Student: The target is a bacterial response regulator.

Target sequence: MITRAIEILLVEDNPGDARLTLEAFKEGKVINNVTVVRDGVEAMAYLRRQQPYSEAKHPDIILLDLNLPRKDGREVLAEIKSDEHLRQIPVVVLTTSTAEEDIARAYSSHANCYISKPVDLEQFLRVASSIESFWLNFVKLPHGAVDV

Starting minibinder: SNRERALREFIRFLISILEEIIEIIDNGGIDDEELRRLLVSARESLEGMLETGEIDYDEIGYAITIILVGLYALYKAERAAQ

Co-folded model of the target and the binder:
Amino acid sequence: MITRAIEILLVEDNPGDARLTLEAFKEGKVINNVTVVRDGVEAMAYLRRQQPYSEAKHPDIILLDLNLPRKDGREVLAEIKSDEHLRQIPVVVLTTSTAEEDIARAYSSHANCYISKPVDLEQFLRVASSIESFWLNFVKLPHGAVDV
Amino acid sequence: SNRERALREFIRFLISILEEIIEIIDNGGIDDEELRRLLVSARESLEGMLETGEIDYDEIGYAITIILVGLYALYKAERAAQ
């Protein structure tokens, strides 16, 4: 059985996306903890356990939106990679708004690959729900239970 | 047993999802080397469990989390394209 929560730090300025992530990950069906910070200054305070984050858990994964107010996400990434204690944490870079046109052009040019893409909100939630439902059904199966 | 059979089918299901996400990334969906590495590592871990029969539930939980991370990254990329 899964025995520990996976600690995720989400660096995301968009409150709608942050809430969506929290809802998808925190349903309690997959054991993980998502902490949201909204800019690069807050992200580094969290990672360095500075007030008010003195009790912060070390993240297993960082989700980093590079399009952040105040401190550029690229600066955050560079600080993480240069820090002896932080550089081993995987950082998944989310899209950047300034590079977003190049990525958008690539998507548009290759639209509708044969394999269905769960790239919109509905597909993301549908796939997440399918995984969670399957996992819940598995957990409910008898696990060496005594029939008394 | 029915439980062992169900678990292997779940692992195969997770592998298939990981393969689809990796393919989308490889076809220019996003340019994130670290994400790709995490997805491939998760897939290889699950494949190893099927081959050896040695199941690690913590690694299954990690693979599920990596799938959700990958799906979220693709969602963000799609929103940015709109």

Every structure and binding outcome here is predicted by computation rather than measured.

The first mutant is L68M, in the binder's third helix. The starting design has no reliable pose, so Leu68 has no contacts to describe. What happens?

Tutor: By the model, the mutant is about as likely to bind as the start. It still has no dependable placement, so contacts cannot explain the result. The start remains the template, the best design so far.

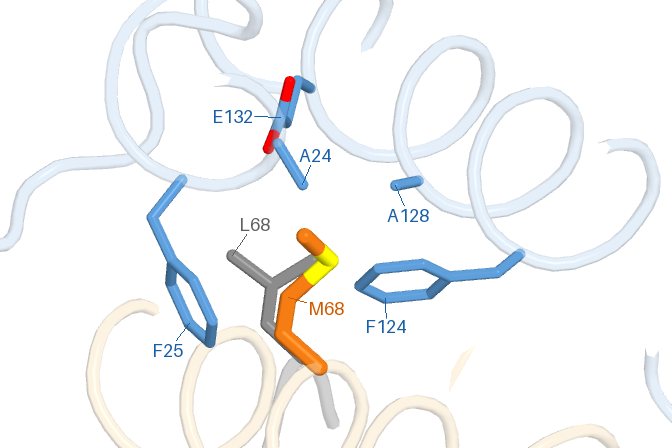
L68M near target Phe25, Phe124 and Ala128, with the old side chain gray, the new one orange and target residues blue. These views use one predicted model apiece and draw its polar contacts as dashes; the text goes by what most predictions agree on, which may be fewer bonds.

Student: What about A6E/L68I, in helices 1 and 3? Neither old residue has defined contacts.

Tutor: This mutant is far more likely to bind, by the model, and becomes the template. Ile68 rests against target Phe25, Phe124, Ala128 and Glu132, while Glu6 only grazes target Phe134 and Phe138. Branched isoleucine may suit that largely nonpolar patch, but neither substitution is tested alone.

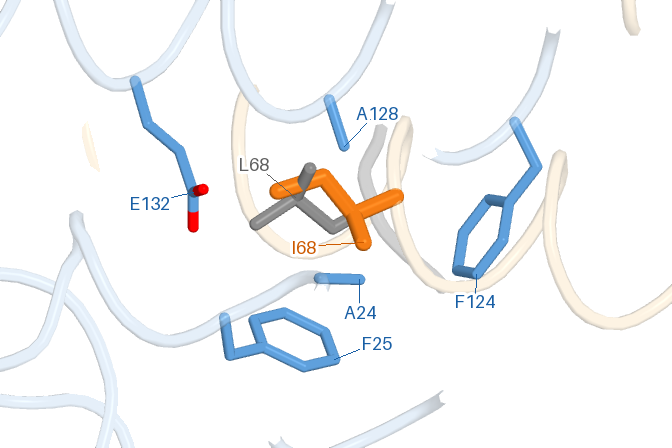
L68I among target Phe25, Phe124, Ala128 and Glu132.

Student: In helix 3, Tyr72 hydrogen-bonds to target Thr21 and the Asp17 backbone, and touches Leu94 and Phe124. What does Y72L do?

Tutor: The model rates it more likely to bind, so it is carried forward. Leu72 lies against target Thr21, Leu94 and Phe124, and binder Asn27 gains contact with target Tyr107. Nonpolar packing seems able to make up for the lost hydrogen bonds here.

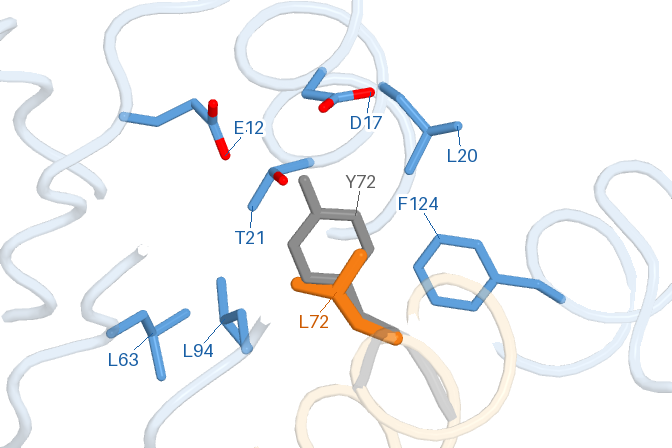
Y72L beside target Asp17, Thr21, Leu94 and Phe124.

Student: E34D shortens Glu34 in helix 2, which sits against target Pro90 and Val91. How does it fare?

Tutor: It is less likely to bind, by the model, and the template stays. Asp34 forms a salt bridge with target Lys81 and a hydrogen bond to the Val91 backbone, while binder Asn27 loses target Tyr107. The new polar contacts may not repay the lost packing.

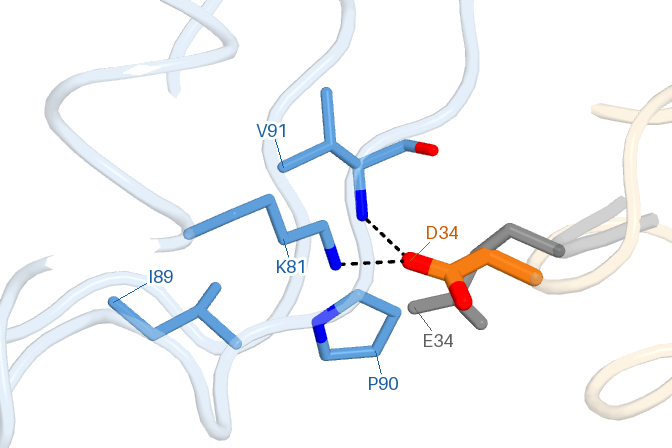
E34D with target Lys81, Pro90 and Val91.

Student: And E78Y? Glu78, in helix 3, touches target Pro118.

Tutor: Binding becomes more likely in the model, making this the template. Tyr78 also touches Pro118, and binder Asn27 trades target Tyr107 for Ala106. An aromatic ring plausibly covers proline better than a charged side chain does.

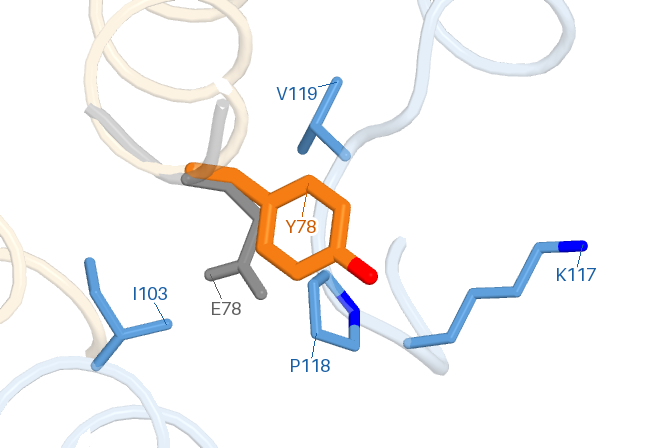
E78Y near target Ile103, Pro118 and Val119.

Student: Ile24 in helix 1 meets target Tyr107 and Ile115, and Leu74 in helix 3 meets target Val119. What comes of I24W/L74V?

Tutor: The predicted chance of binding hardly moves, so the template is unchanged. Trp24 lies on target Tyr114 and Lys117, and Val74 just brushes target Tyr107. Binder Ile68 and Leu72 gain contacts while Phe13, Leu14 and Ile17 lose some, so the effects may cancel.

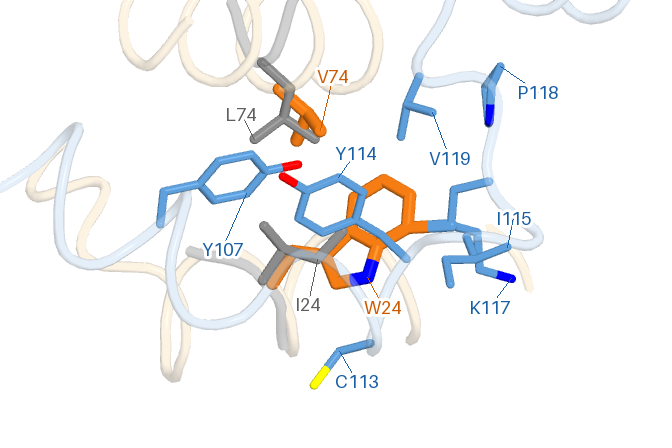
I24W/L74V with target Tyr107, Tyr114, Ile115, Lys117 and Val119.

Student: Thr65 in helix 3 rests on target Ile6 and Ile8. What about T65W?

Tutor: The model finds it far less likely to bind, and Thr65 stays. Trp65 keeps both partners and adds target Phe25 and Ile61, but binder Leu7, Leu14 and Ile21 lose target Trp135, Ile131 and Ile115, respectively. The bulky ring may pry helix 1 away.

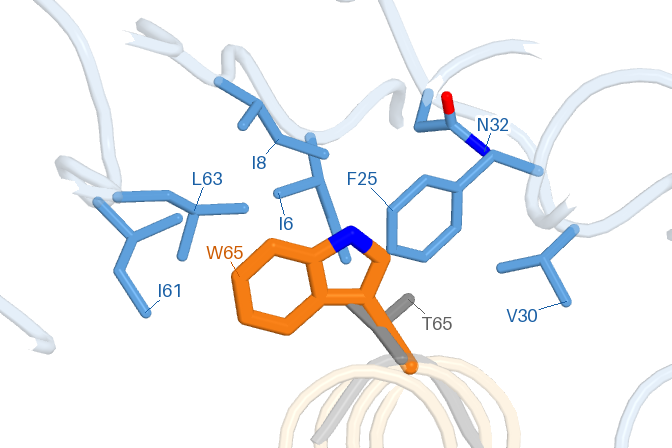
T65W among target Ile6, Ile8, Phe25 and Ile61.

Student: Next is E20Y/L74K. Glu20 in helix 1 touches target Asn112, Tyr114 and Ile115, hydrogen-bonding to the backbone of the latter two. Leu74 touches target Val119.

Tutor: This pair is far less likely to bind, by the model, and is dropped. Neither new residue keeps a stable contact, the binder shifts, and its Phe13, Leu14 and Ile17 lose packing. Removing the backbone hydrogen bonds could be responsible, as could putting a charge beside a nonpolar valine.

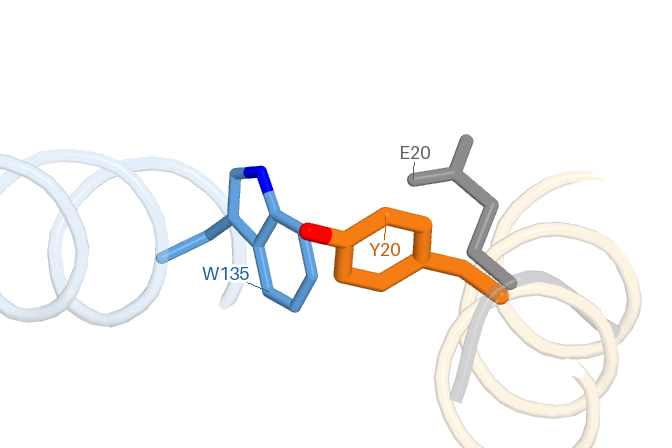
E20Y with target Trp135, the old binder overlaid on the new pose.

Student: In helix 1, Phe10 sits against target Ile131, Phe134 and Trp135, while Tyr78 covers target Pro118. How does F10M/Y78K do?

Tutor: Binding is far less likely in the model, so the template holds. The mutant cannot be placed reliably, leaving no contacts to read. Two aromatic rings disappear together, and either loss might matter.

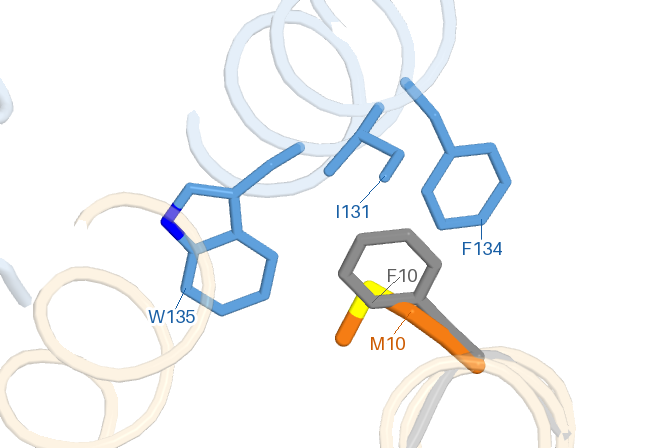
F10M near target Ile131, Phe134 and Trp135, the mutant overlaid on the earlier design's pose.

Student: What about F10W alone, facing those same target residues?

Tutor: By the model it is less likely to bind, and Phe10 stays. Trp10 keeps the same partners, but binder Phe13 and Leu14 lose target Ile131, and Ile17 loses target Tyr114. The larger ring probably fits at its neighbours' expense.

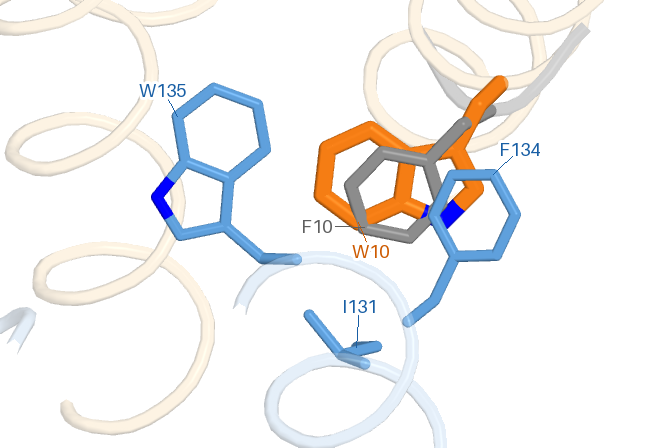
F10W against target Ile131, Phe134 and Trp135.

Student: In the template, Glu34 touches target Pro90, and Leu72 touches target Thr21, Leu94 and Phe124. What does E34T/L72P give?

Tutor: It gives a mutant far less likely to bind, by the model, and is set aside. No trustworthy pose emerges. Proline lacks the backbone NH a helix needs, so a disrupted helix 3 is a reasonable guess, though Thr34 may contribute.

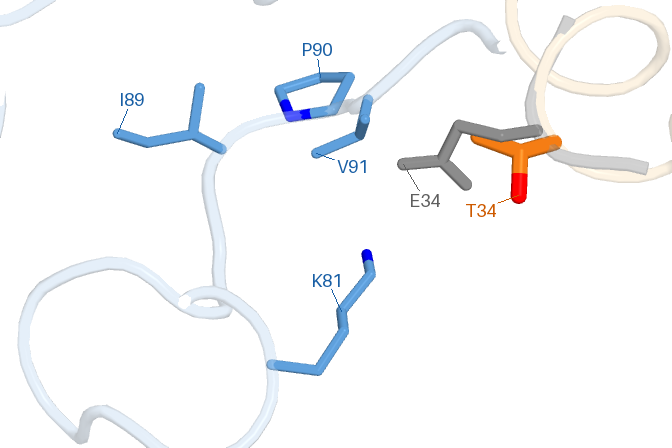
E34T near target Lys81, Pro90 and Val91, the mutant overlaid on the earlier design's pose.

Student: And E23Q/T65S? Glu23 in helix 1 skims target His110 and Asn112, while Thr65 rests on target Ile6 and Ile8.

Tutor: The model calls it about equally likely to bind, and the template stays. Gln23 lightly touches target Ser109 and Asn112, and Ser65 makes glancing contact with target Ile6, Phe25, Ile31 and Asn32. Position 23 looks peripheral, and position 65 seems to tolerate a small residue better than a bulky one.

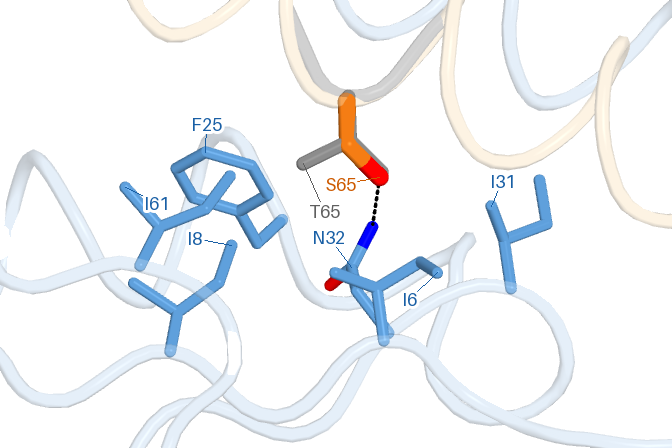
T65S near target Ile6, Ile8, Phe25, Ile31 and Asn32.

Student: Leu14 in helix 1 contacts target Ile131. What happens with L14N?

Tutor: That mutant is far less likely to bind, by the model, and is not kept. Asn14 finds no lasting partner and the pose moves. Binder Phe13 loses target Tyr114 and Ile21 loses target Ile115, although Ile68 gains target Ala24. A polar residue may unsettle this helix's nonpolar face.

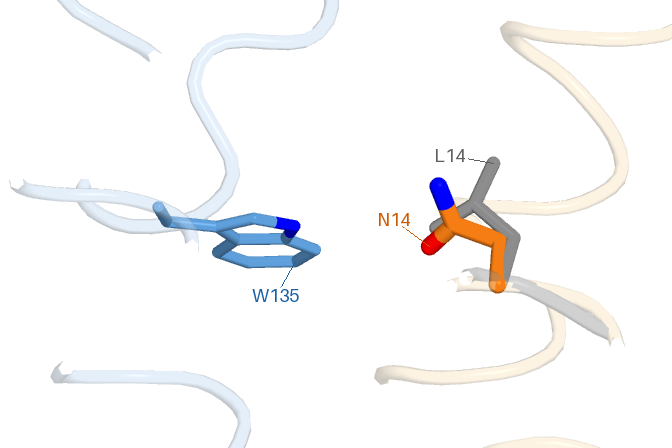
L14N with target Trp135, the old binder overlaid on the new pose.

Student: Asp32, in a binder loop, hydrogen-bonds to the backbone of target Val93, and Leu72 meets target Thr21, Leu94 and Phe124. What about D32F/L72Y?

Tutor: It is more likely to bind, by the model, and becomes the template. Phe32 lies on target Thr96, while Tyr72 hydrogen-bonds to target Thr21 and touches Leu94 and Phe124. Binder Asn27 gains a backbone hydrogen bond to target Arg105, and binder Tyr62 and Tyr78 reach target Ile61 and Ile103, respectively. Binder Leu14 and Tyr75 lose packing. Since leucine beats tyrosine at 72 in the earlier template, Phe32 may drive the gain or change what suits 72, but it is never tested alone.

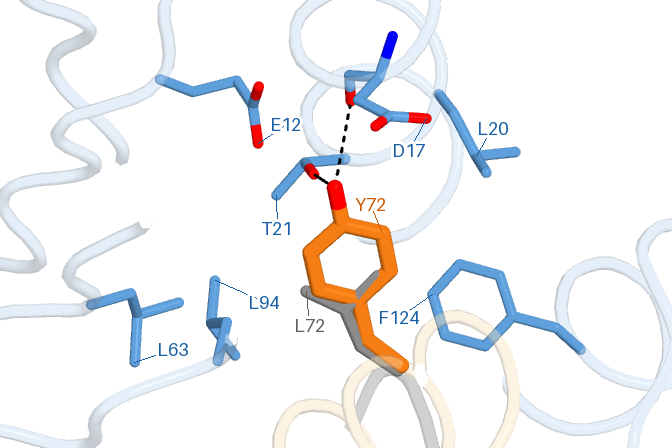
L72Y beside target Thr21, Leu94 and Phe124.

Student: The backbone of Asn2 in helix 1 hydrogen-bonds to target Asp147, and Glu34 touches target Pro90 and Val91. How does N2K/E34F fare?

Tutor: The model makes it far less likely to bind, so neither substitution stays. Lys2 has no consistent contact, and Phe34 leans on target Lys81 and Val91. Binder Ile21 loses target Ile115, and Asp58 loses target Ile2. Either substitution could be disturbing how the binder seats.

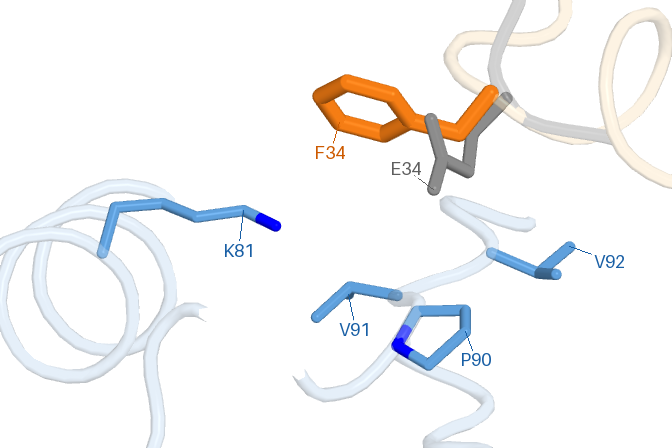
E34F near target Lys81, Pro90 and Val91.

Student: Leu38 in helix 2 touches target Pro90. What does L38Y do?

Tutor: Binding is less likely, by the model, and Leu38 stays. Tyr38 reaches target Val92 as well as Pro90, but binder Glu34 loses target Pro90 and Val91, and Asp58 loses target Ile2. The ring may crowd Glu34, one helical turn away.

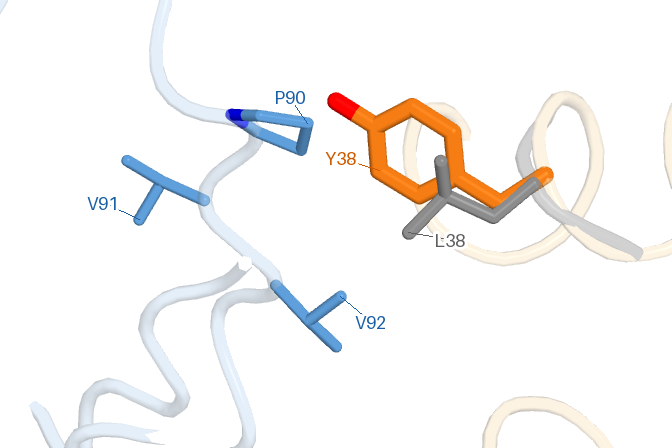
L38Y beside target Pro90, Val91 and Val92.

Student: Which design is best overall?

Tutor: The template from D32F/L72Y, which the model finds far more likely to bind than the start, with a confidently predicted interface. It carries A6E/D32F/L68I/E78Y, with Tyr72 restored.

Final sequence: SNRERELREFIRFLISILEEIIEIIDNGGIDFEELRRLLVSARESLEGMLETGEIDYDEIGYAITIIIVGLYALYKAYRAAQ

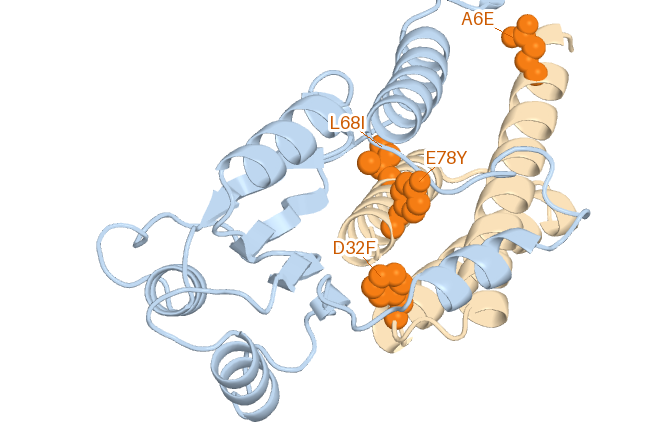
The final complex, with the target pale blue, the binder pale orange and side chains that differ from the start as orange spheres.

Student: What does this target want from a binder?

Tutor: The predictions favor broad nonpolar packing by helices 1 and 3. That means isoleucine at 68 against target Phe25 and Phe124, phenylalanine at 10 against target Phe134 and Trp135, and tyrosine at 78 over target Pro118. Leucine is favored over asparagine at 14. Position 72 takes leucine or tyrosine against target Leu94 and Phe124, with tyrosine accompanying binder Phe32 in the best design.

Polar contacts surround that packing. Binder Glu20 hydrogen-bonds to the target backbone from Cys113 to Ile115, and binder Lys76 and Arg79, though never varied, form salt bridges with the acidic patch around target Asp17. Position 65 does best small, and every mutant replacing Glu34 fares worse.

The predictions disfavor extra bulk at 10, 38 and 65, a polar residue at 14, and probably proline within helix 3. They tend to favor side chains that fit their own site while leaving the rest of the interface seated.